# Side-chain substitutions in a nanobody directed at bacterial polynucleotide kinase

The target was a bacterial polynucleotide kinase.

Target sequence: MEKTFAIDFDGVIHAYSRGWQASGDIYDKPIPGAREAMANLVSQGFQVAILTARLNPKFDDAPEQKKKIITWLAENEFAEGVHYHEVTNNKPSAIAYIDDRAVRFTNWDQTNEVLHDLVNKGGY

Starting nanobody, numbered sequentially along the chain: QVQLQESGGGLVQAGGSLRLSCAASEHTSSIKSSGWFRQAPGKEREFVAAIIWETGVAYYADSVKGRFTISRDNAKRTQYLQMSSLKPEDTAVYYCAALGRSVLTILEERYDYWGQGTQVTVSS

Computed backbone of the complex, before any changes:
């Protein structure tokens, strides 16, 4: 059994400075350090899964999004087997999930404080 | 079904150059990426280089980076490996391989089509 890290695409690997575009295009550069960090994980024998909502099958363009991500990865010198092993929307069993929108869980008191701030500030 | 045929192998002196070709049989429109692997006597087969046909983006193993160049000619349905500054350690059977997805991968199990191999021998 291989030990896996799950790494989000937008905002973690892809800079995603302008958020979602209507075209679904991947328009930004890699976040500095992402390529090297992913390669270091793979070189240490870990599996790296790129876990992204872009591939949610409820979106009509999900197959095209997978092609766009894989093309963008190659154009930015990421290679399967060197920096990542799969691109998926299926949450793998992983050691950790690297995601810029995550809330680090410690307990429900602290989590509720974070949630109240998000709800009141962002209109969520 | 796509069949791959390597050519251009042979004996060459250290420091020399050699160009390998890999021609695909009929109906190469199913090939989106291709690459080269090599197997030295008594060793496991290892990745050398890969290329995405649509974009020309390539990836190289560290051991050959700067000395080998992979390219393709879409019109001739052929990929090439230009090998320069050859070393005795480059002696191996070289295999071309291809797959129907536009991805750079070093994982040989991802490749759908394989050639029979061509011998490259570098004398000291």
């Amino acid at each position: 059994m291989e030990k896996t890290f799950a790494i989000d695409f937008d905002g973690v690997i892809h800079a995603y400075s302008r958020g979602w575009q209507a075209s679904g295009d991947i328009y930004d550069k890699p976040i500095p350090g992402a390529r090297e960090a992913m390669a270091n994980l793979v070189s240490q024998g870990f599996q790296v899964a790129i876990l992204t909502a872009r591939l949610n099958p409820k979106f009509d363009d999900a197959p095209e999004q997978k092609k766009k991500i894989i093309t963008w990865l190659a154009e930015n010198e990421f290679a399967e087997g060197v920096h990542y092993h799969e691109v998926t929307n299926n949450k793998p069993s992983a050691i950790a999930y690297i995601d810029d929108r995550a809330v680090r869980f410690t307990n429900w008191d602290q989590t509720n404080e974070v949630l109240h701030d998000l709800v009141n500030k962002g209109g969520y | 079904q796509v069949q791959l045929q390597e050519s251009g192998g042979g004996l060459v002196q250290a420091g020399g150059s050699l160009r390998l070709s890999c021609a695909a049989s009929e109906h190469t429109s199913s090939i989106k990426s291709s690459g080269w692997f090599r197997q030295a006597p008594g060793k496991e087969r290892e990745f050398v280089a890969a290329i995405i046909w649509e974009t020309g983006v390539a990836y190289y193993a560290d051991s050959v980076k700067g000395r080998f160049t992979i390219s393709r000619d879409n019109a001739k349905r052929t990929q090439y490996l230009q090998m320069s500054s050859l070393k005795p350690e480059d002696t191996a059977v070289y295999y071309c391989a291809a797959l129907g997805r536009s991805v750079l991968t070093i994982l040989e199990e991802r490749y759908d089509y394989w050639g029979q191999g061509t011998q490259v021998t570098v004398s000291s």

All structures, and all judgements of whether binding rose or fell, were computed rather than measured.

## 1. S102D/T105N

Variant S102D/T105N had far lower predicted affinity than the starting design. In the binder's CDR3, Ser102 had only grazed target Ile70, whereas Thr105 had packed against and hydrogen-bonded to target Glu80. The variant could not be placed reliably, and the effects of its substitutions could not be separated.

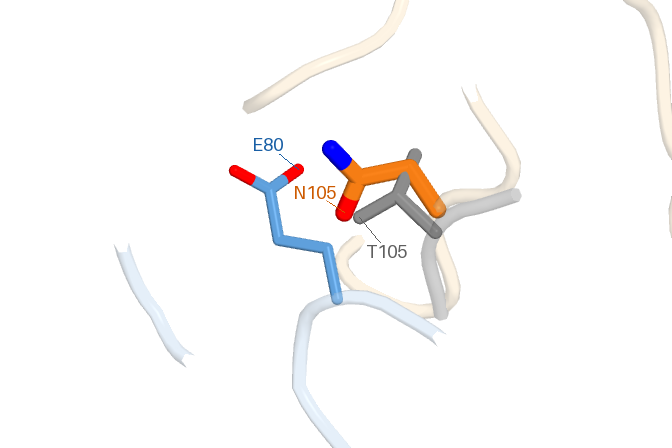
T105N beside target Glu80, overlaid on the earlier pose, with the old side chain gray, the new one orange and target residues blue. In every panel, a dashed line is a polar contact in that particular model; the discussion ignores those that don't recur across predictions.

## 2. Y59H/T105H

The model indicated that Y59H/T105H greatly weakened the interface. This step replaced both CDR2 Tyr59, which had rested on target Ala79 and Val82, and Thr105, a partner of target Glu80. No dependable binding geometry emerged, and either histidine could have been responsible.

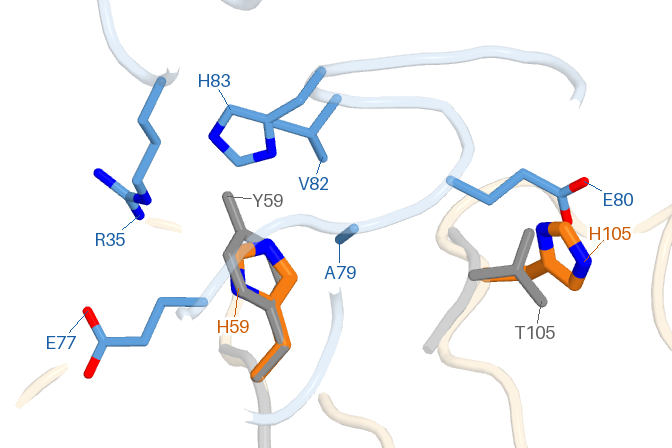
Y59H/T105H overlaid on the earlier pose, near target Ala79, Glu80 and Val82.

## 3. L107P

L107P left the binder's predicted hold far looser. CDR3 Leu107 had lain against target Glu80 and Gly81, but the variant's position was uncertain. Proline restricts the backbone and may have distorted the loop.

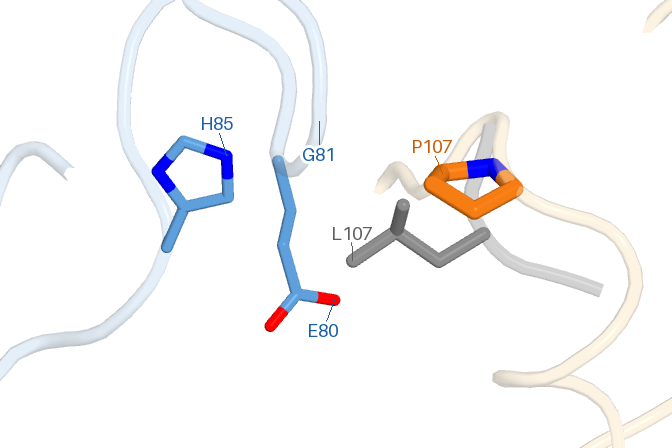
L107P with target Glu80, Gly81 and His85.

## 4. L104N

According to the model, L104N enhanced recognition of the target, and the variant became the current lead. In CDR3, Asn104 kept the backbone hydrogen bond to target Glu80 but gave up the leucine's packing on target Ala74 and Ala79. Binder Tyr59 gained contact with target His83, while binder Leu107 lost contact with target Glu80. These shifts did not clearly explain the improvement.

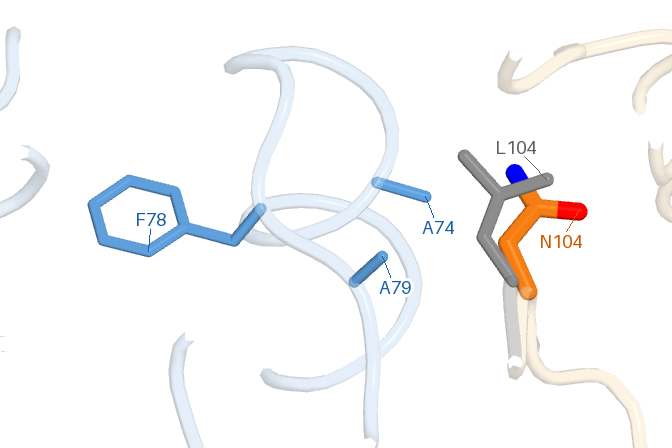
L104N with target Ala74, Phe78 and Ala79.

## 5. L107V

Predicted affinity was lower for L107V than for the current lead. Leucine had packed on target Gly81, whereas the shorter valine only brushed Glu80 and Gly81. Because glycine has no side chain, its partner presumably needed enough reach to meet the target backbone.

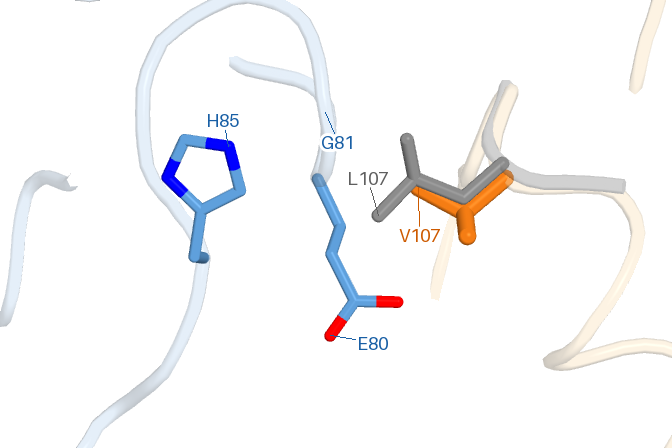
L107V with target Glu80, Gly81 and His85.

## 6. Y59I/I106V

Y59I/I106V was computed to weaken the interface severely. Ile59 retained target Ala79 but lost Val82 and His83, and binder Val57 parted from target Glu75. In CDR3, Val106 preserved the isoleucine's backbone hydrogen bond to target Glu80 and its packing on Gly81 and Val82. The pattern pointed toward loss of the broad tyrosine ring, although neither substitution was isolated.

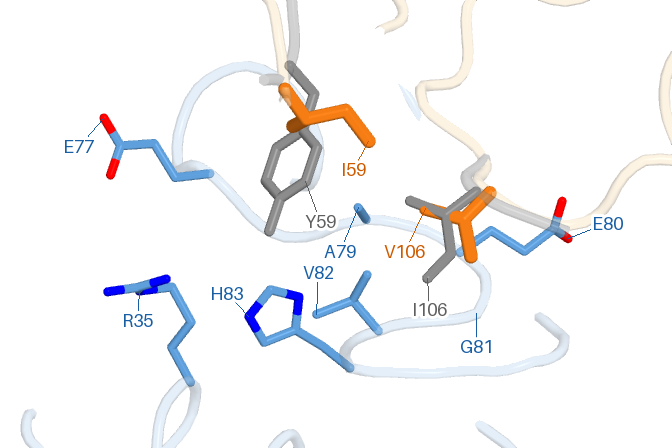
Y59I/I106V with target Ala79, Glu80, Gly81, Val82 and His83.

## 7. T55R/R110Y

With T55R/R110Y, the modelled grip on the target was much looser. CDR2 Thr55 had made only marginal contact with target Thr71, while CDR3 Arg110 had packed on target Glu80 and formed a salt bridge with it. The variant yielded no trustworthy complex.

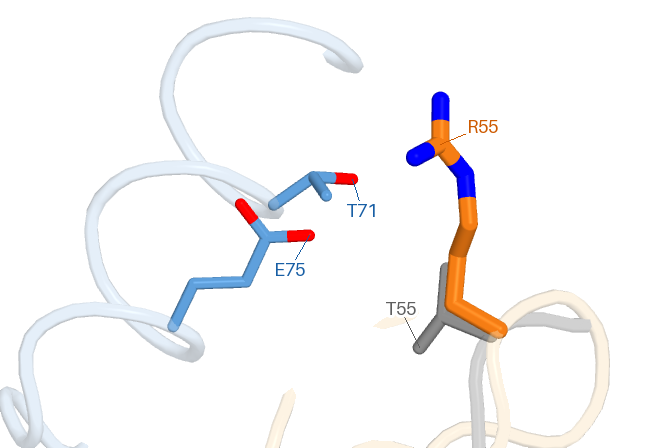
T55R with target Thr71 and Glu75.

## 8. R110Y

In the model, R110Y alone sharply impaired recognition. The binder again lacked a reliable placement, so this substitution was sufficient for a loss like that in step 7. Neutral tyrosine cannot form a salt bridge, which suggested that positive charge here mattered for engaging target Glu80.

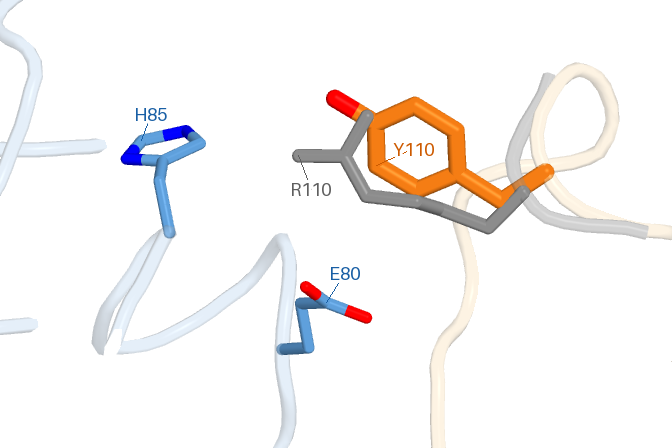
R110Y with target Glu80 and His85.

## 9. T105D

Variant T105D fell far below the current lead in predicted affinity. Thr105 had packed on target Glu80 and made hydrogen bonds to it, including to its backbone. No credible complex was obtained. Aspartate lacks the hydroxyl donor and would probably be repelled by the glutamate.

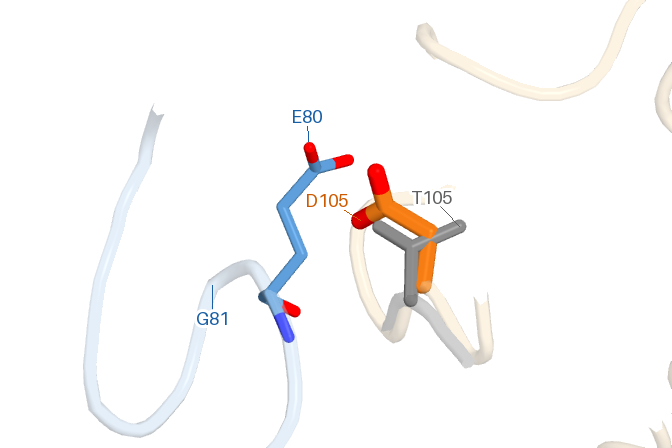
T105D overlaid on the earlier pose, beside target Glu80 and Gly81.

## 10. T105N

The model had T105N weakening the interface drastically, with no well-defined binding mode. Asparagine is neutral and can donate hydrogen bonds, so charge alone could not account for the sensitivity of this position. Threonine's compact, branched shape and hydroxyl placement appeared to suit target Glu80 specifically.

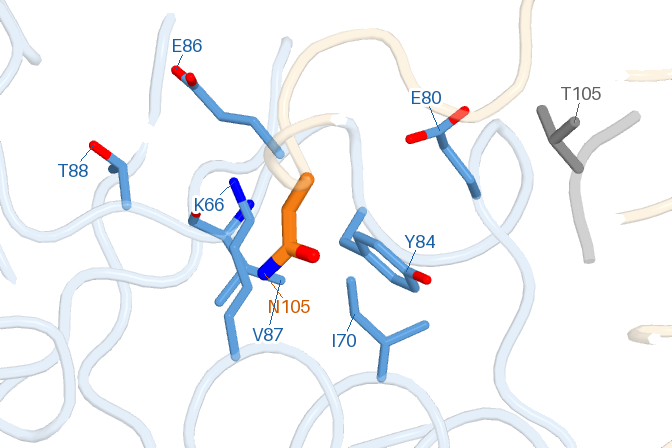
T105N overlaid on the earlier pose, with target residues including Ile70, Glu80 and Tyr84.

## 11. Y59N

Y59N was expected to loosen the binder's hold substantially. Tyr59 had spanned target Ala79, Val82 and His83, and the variant could not be positioned with confidence. A small polar amide probably covered this partly nonpolar patch poorly.

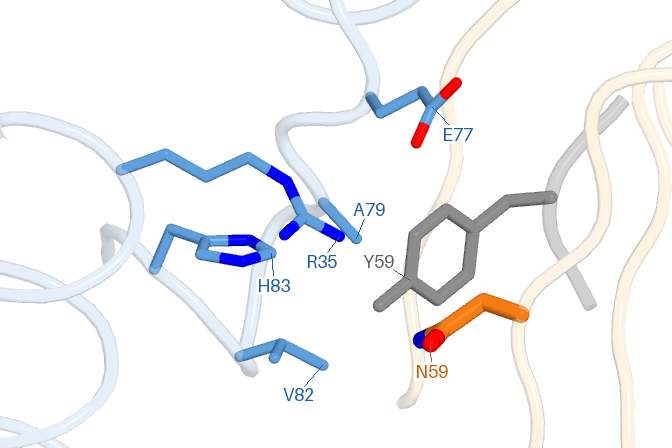
Y59N with target Ala79, Val82 and His83.

## 12. Y59K

By the model's estimate, Y59K also strongly impaired recognition, leaving the complex unresolved. Lysine offered length but no flat ring to lay over target Ala79, Val82 and His83. Its charge may also have been unwelcome near target Arg35.

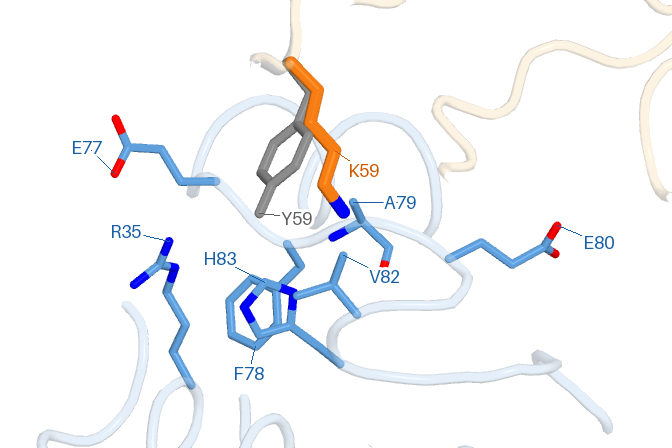
Y59K overlaid on the earlier pose, near target Arg35, Ala79, Val82 and His83.

## 13. V57L

Variant V57L had higher predicted affinity and replaced the current lead, carrying L104N forward. Like valine, CDR2 Leu57 packed on Ala74 and Glu75 of a target helix, and its longer nonpolar side chain may have fitted them more closely. The gain came even though binder Arg110 lost its packing on target Glu80 and framework Lys65 approached the like-charged target Arg35.

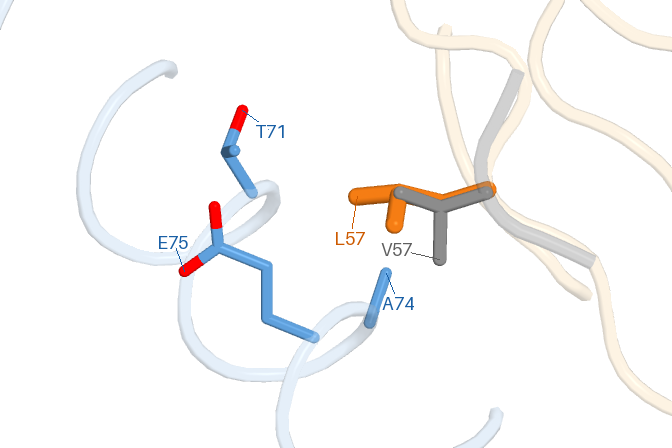
V57L with target Thr71, Ala74 and Glu75.

## 14. L57T/Y59F

The model found that L57T/Y59F weakened the interface. Thr57 kept target Ala74 but lost Glu75, while Phe59 kept target Ala79 and Val82 but lost Glu77 and His83. The salt bridge from binder Glu54 to target Lys67 disappeared, as did the hydrogen bond from binder Thr105 to the target Glu80 backbone.

Apparently this was not offset by relief of the Lys65 charge conflict, or by binder Arg110 regaining its packing on target Glu80 and hydrogen-bonding to the target His85 backbone. Neither substitution could be blamed individually.

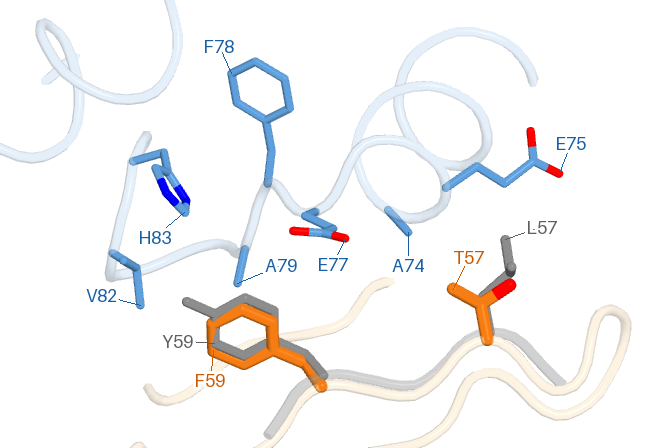
L57T/Y59F with target Ala74, Glu75, Glu77, Ala79, Val82 and His83.

## 15. L107Y

L107Y left the computed hold far looser than that of the current lead, and no convincing arrangement was found. The aromatic ring may have been too bulky for the place leucine occupied against target Gly81. Together with proline and valine, it suggested narrow limits on size and shape.

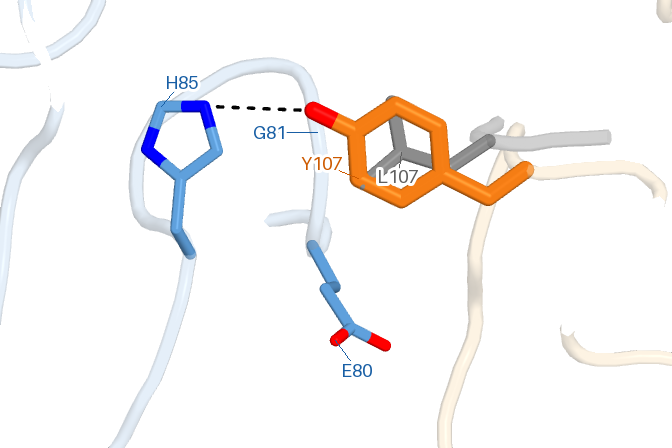
L107Y with target Glu80, Gly81 and His85.

## 16. L57N

As modelled, L57N impaired recognition. Asn57 still packed on target Ala74 and Glu75, but binder Glu54 lost its salt bridge to target Lys67. Against target Glu80, binder Val103 lost packing while Arg110 regained it. Since asparagine approaches leucine in size, nonpolar character seemed to matter at position 57.

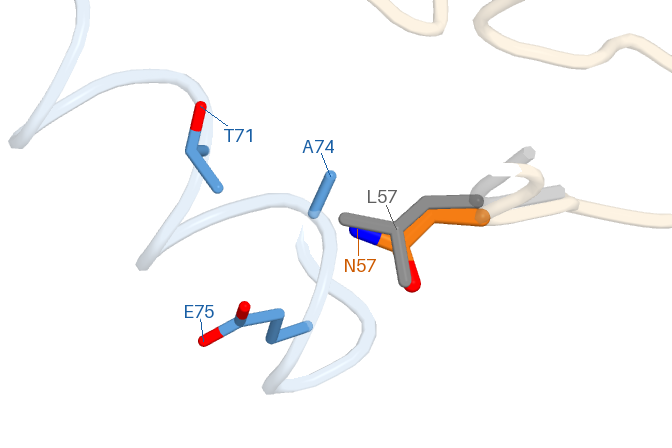
L57N with target Thr71, Ala74 and Glu75.

## 17. N104D

Predicted affinity for N104D was far lower than for the current lead. Asn104 had hydrogen-bonded to target Glu80 through its backbone, but the variant had no secure placement. Both leucine and asparagine had been accommodated, so the likely cause was negative charge close to that glutamate.

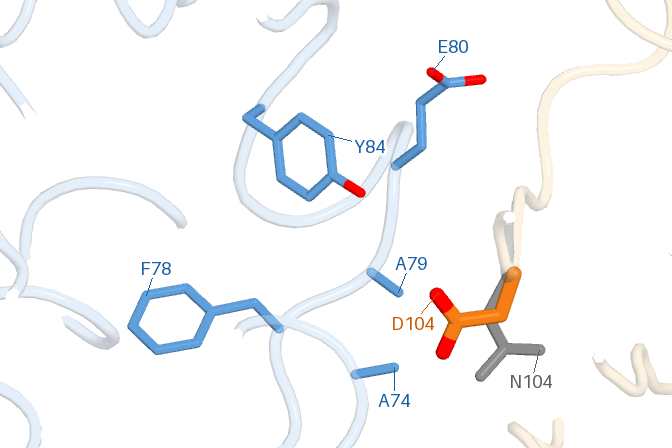
N104D with target Ala74, Ala79 and Glu80.

## 18. R101Y/I106V

The model indicated that R101Y/I106V strengthened the interface, and both substitutions were retained. In CDR3, Tyr101 exchanged the arginine's salt bridge with target Glu80 for packing on target Ile70, a plausible nonpolar partner for its ring. Val106 preserved the isoleucine's contacts with target Glu80, Gly81 and Val82. Binder Leu107 and Arg110 resumed packing on target Glu80, and binder Lys65 no longer lay close to target Arg35. The credit could not be divided between the substitutions.

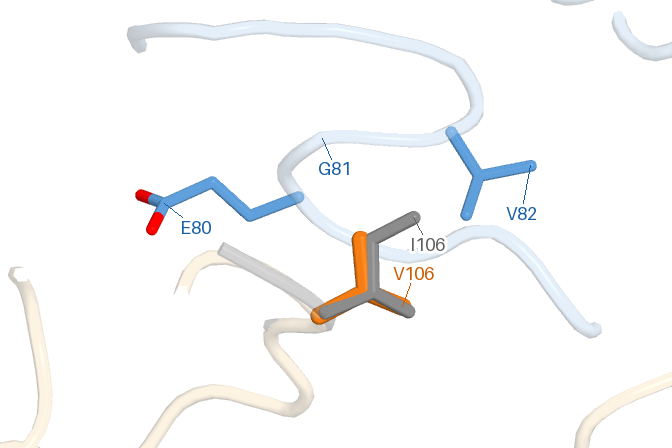
I106V with target Glu80, Gly81 and Val82.

## What the predictions favored at this site

The best design combined V57L, R101Y, L104N and I106V. It had a confidently modelled interface and was predicted to bind far better than the starting nanobody.

Final sequence: QVQLQESGGGLVQAGGSLRLSCAASEHTSSIKSSGWFRQAPGKEREFVAAIIWETGLAYYADSVKGRFTISRDNAKRTQYLQMSSLKPEDTAVYYCAALGYSVNTVLEERYDYWGQGTQVTVSS

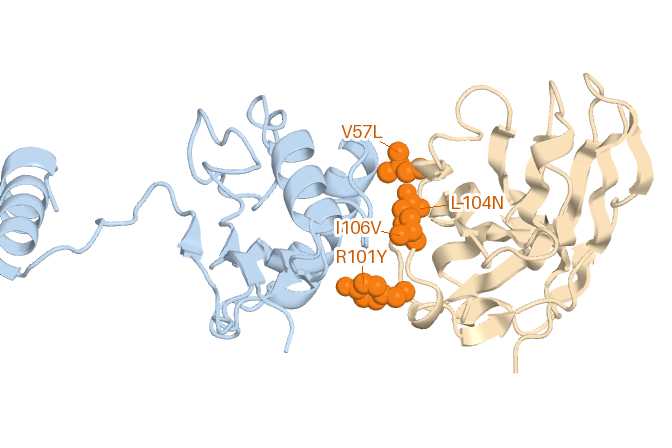
The final complex, with the target pale blue, the binder pale orange and side chains that differ from the start as orange spheres.

The predictions favored a CDR3 organized around target Glu80, with backbone hydrogen bonds from positions 104 and 106, threonine at 105 and a salt-bridging arginine at 110. Neutral asparagine suited 104, and leucine at 107 best covered target Gly81. Isoleucine or valine at 106 packed on target Gly81 and Val82, while Tyr101 and Val103 met target Ile70.

In CDR2, the model preferred nonpolar leucine at 57 against target Ala74 and Glu75, and tyrosine at 59 across target Glu77, Ala79, Val82 and His83. Salt bridges from binder Glu54 to target Lys67 and from binder Lys65 to target Glu77 completed the interface, although neither position was varied.

The predictions argued against acidic residues at 104 or 105, even a neutral amide at 105, and tyrosine in place of Arg110. They likewise disfavored asparagine at 57, nonaromatic residues at 59, and shorter, bulkier or backbone-constraining replacements for Leu107.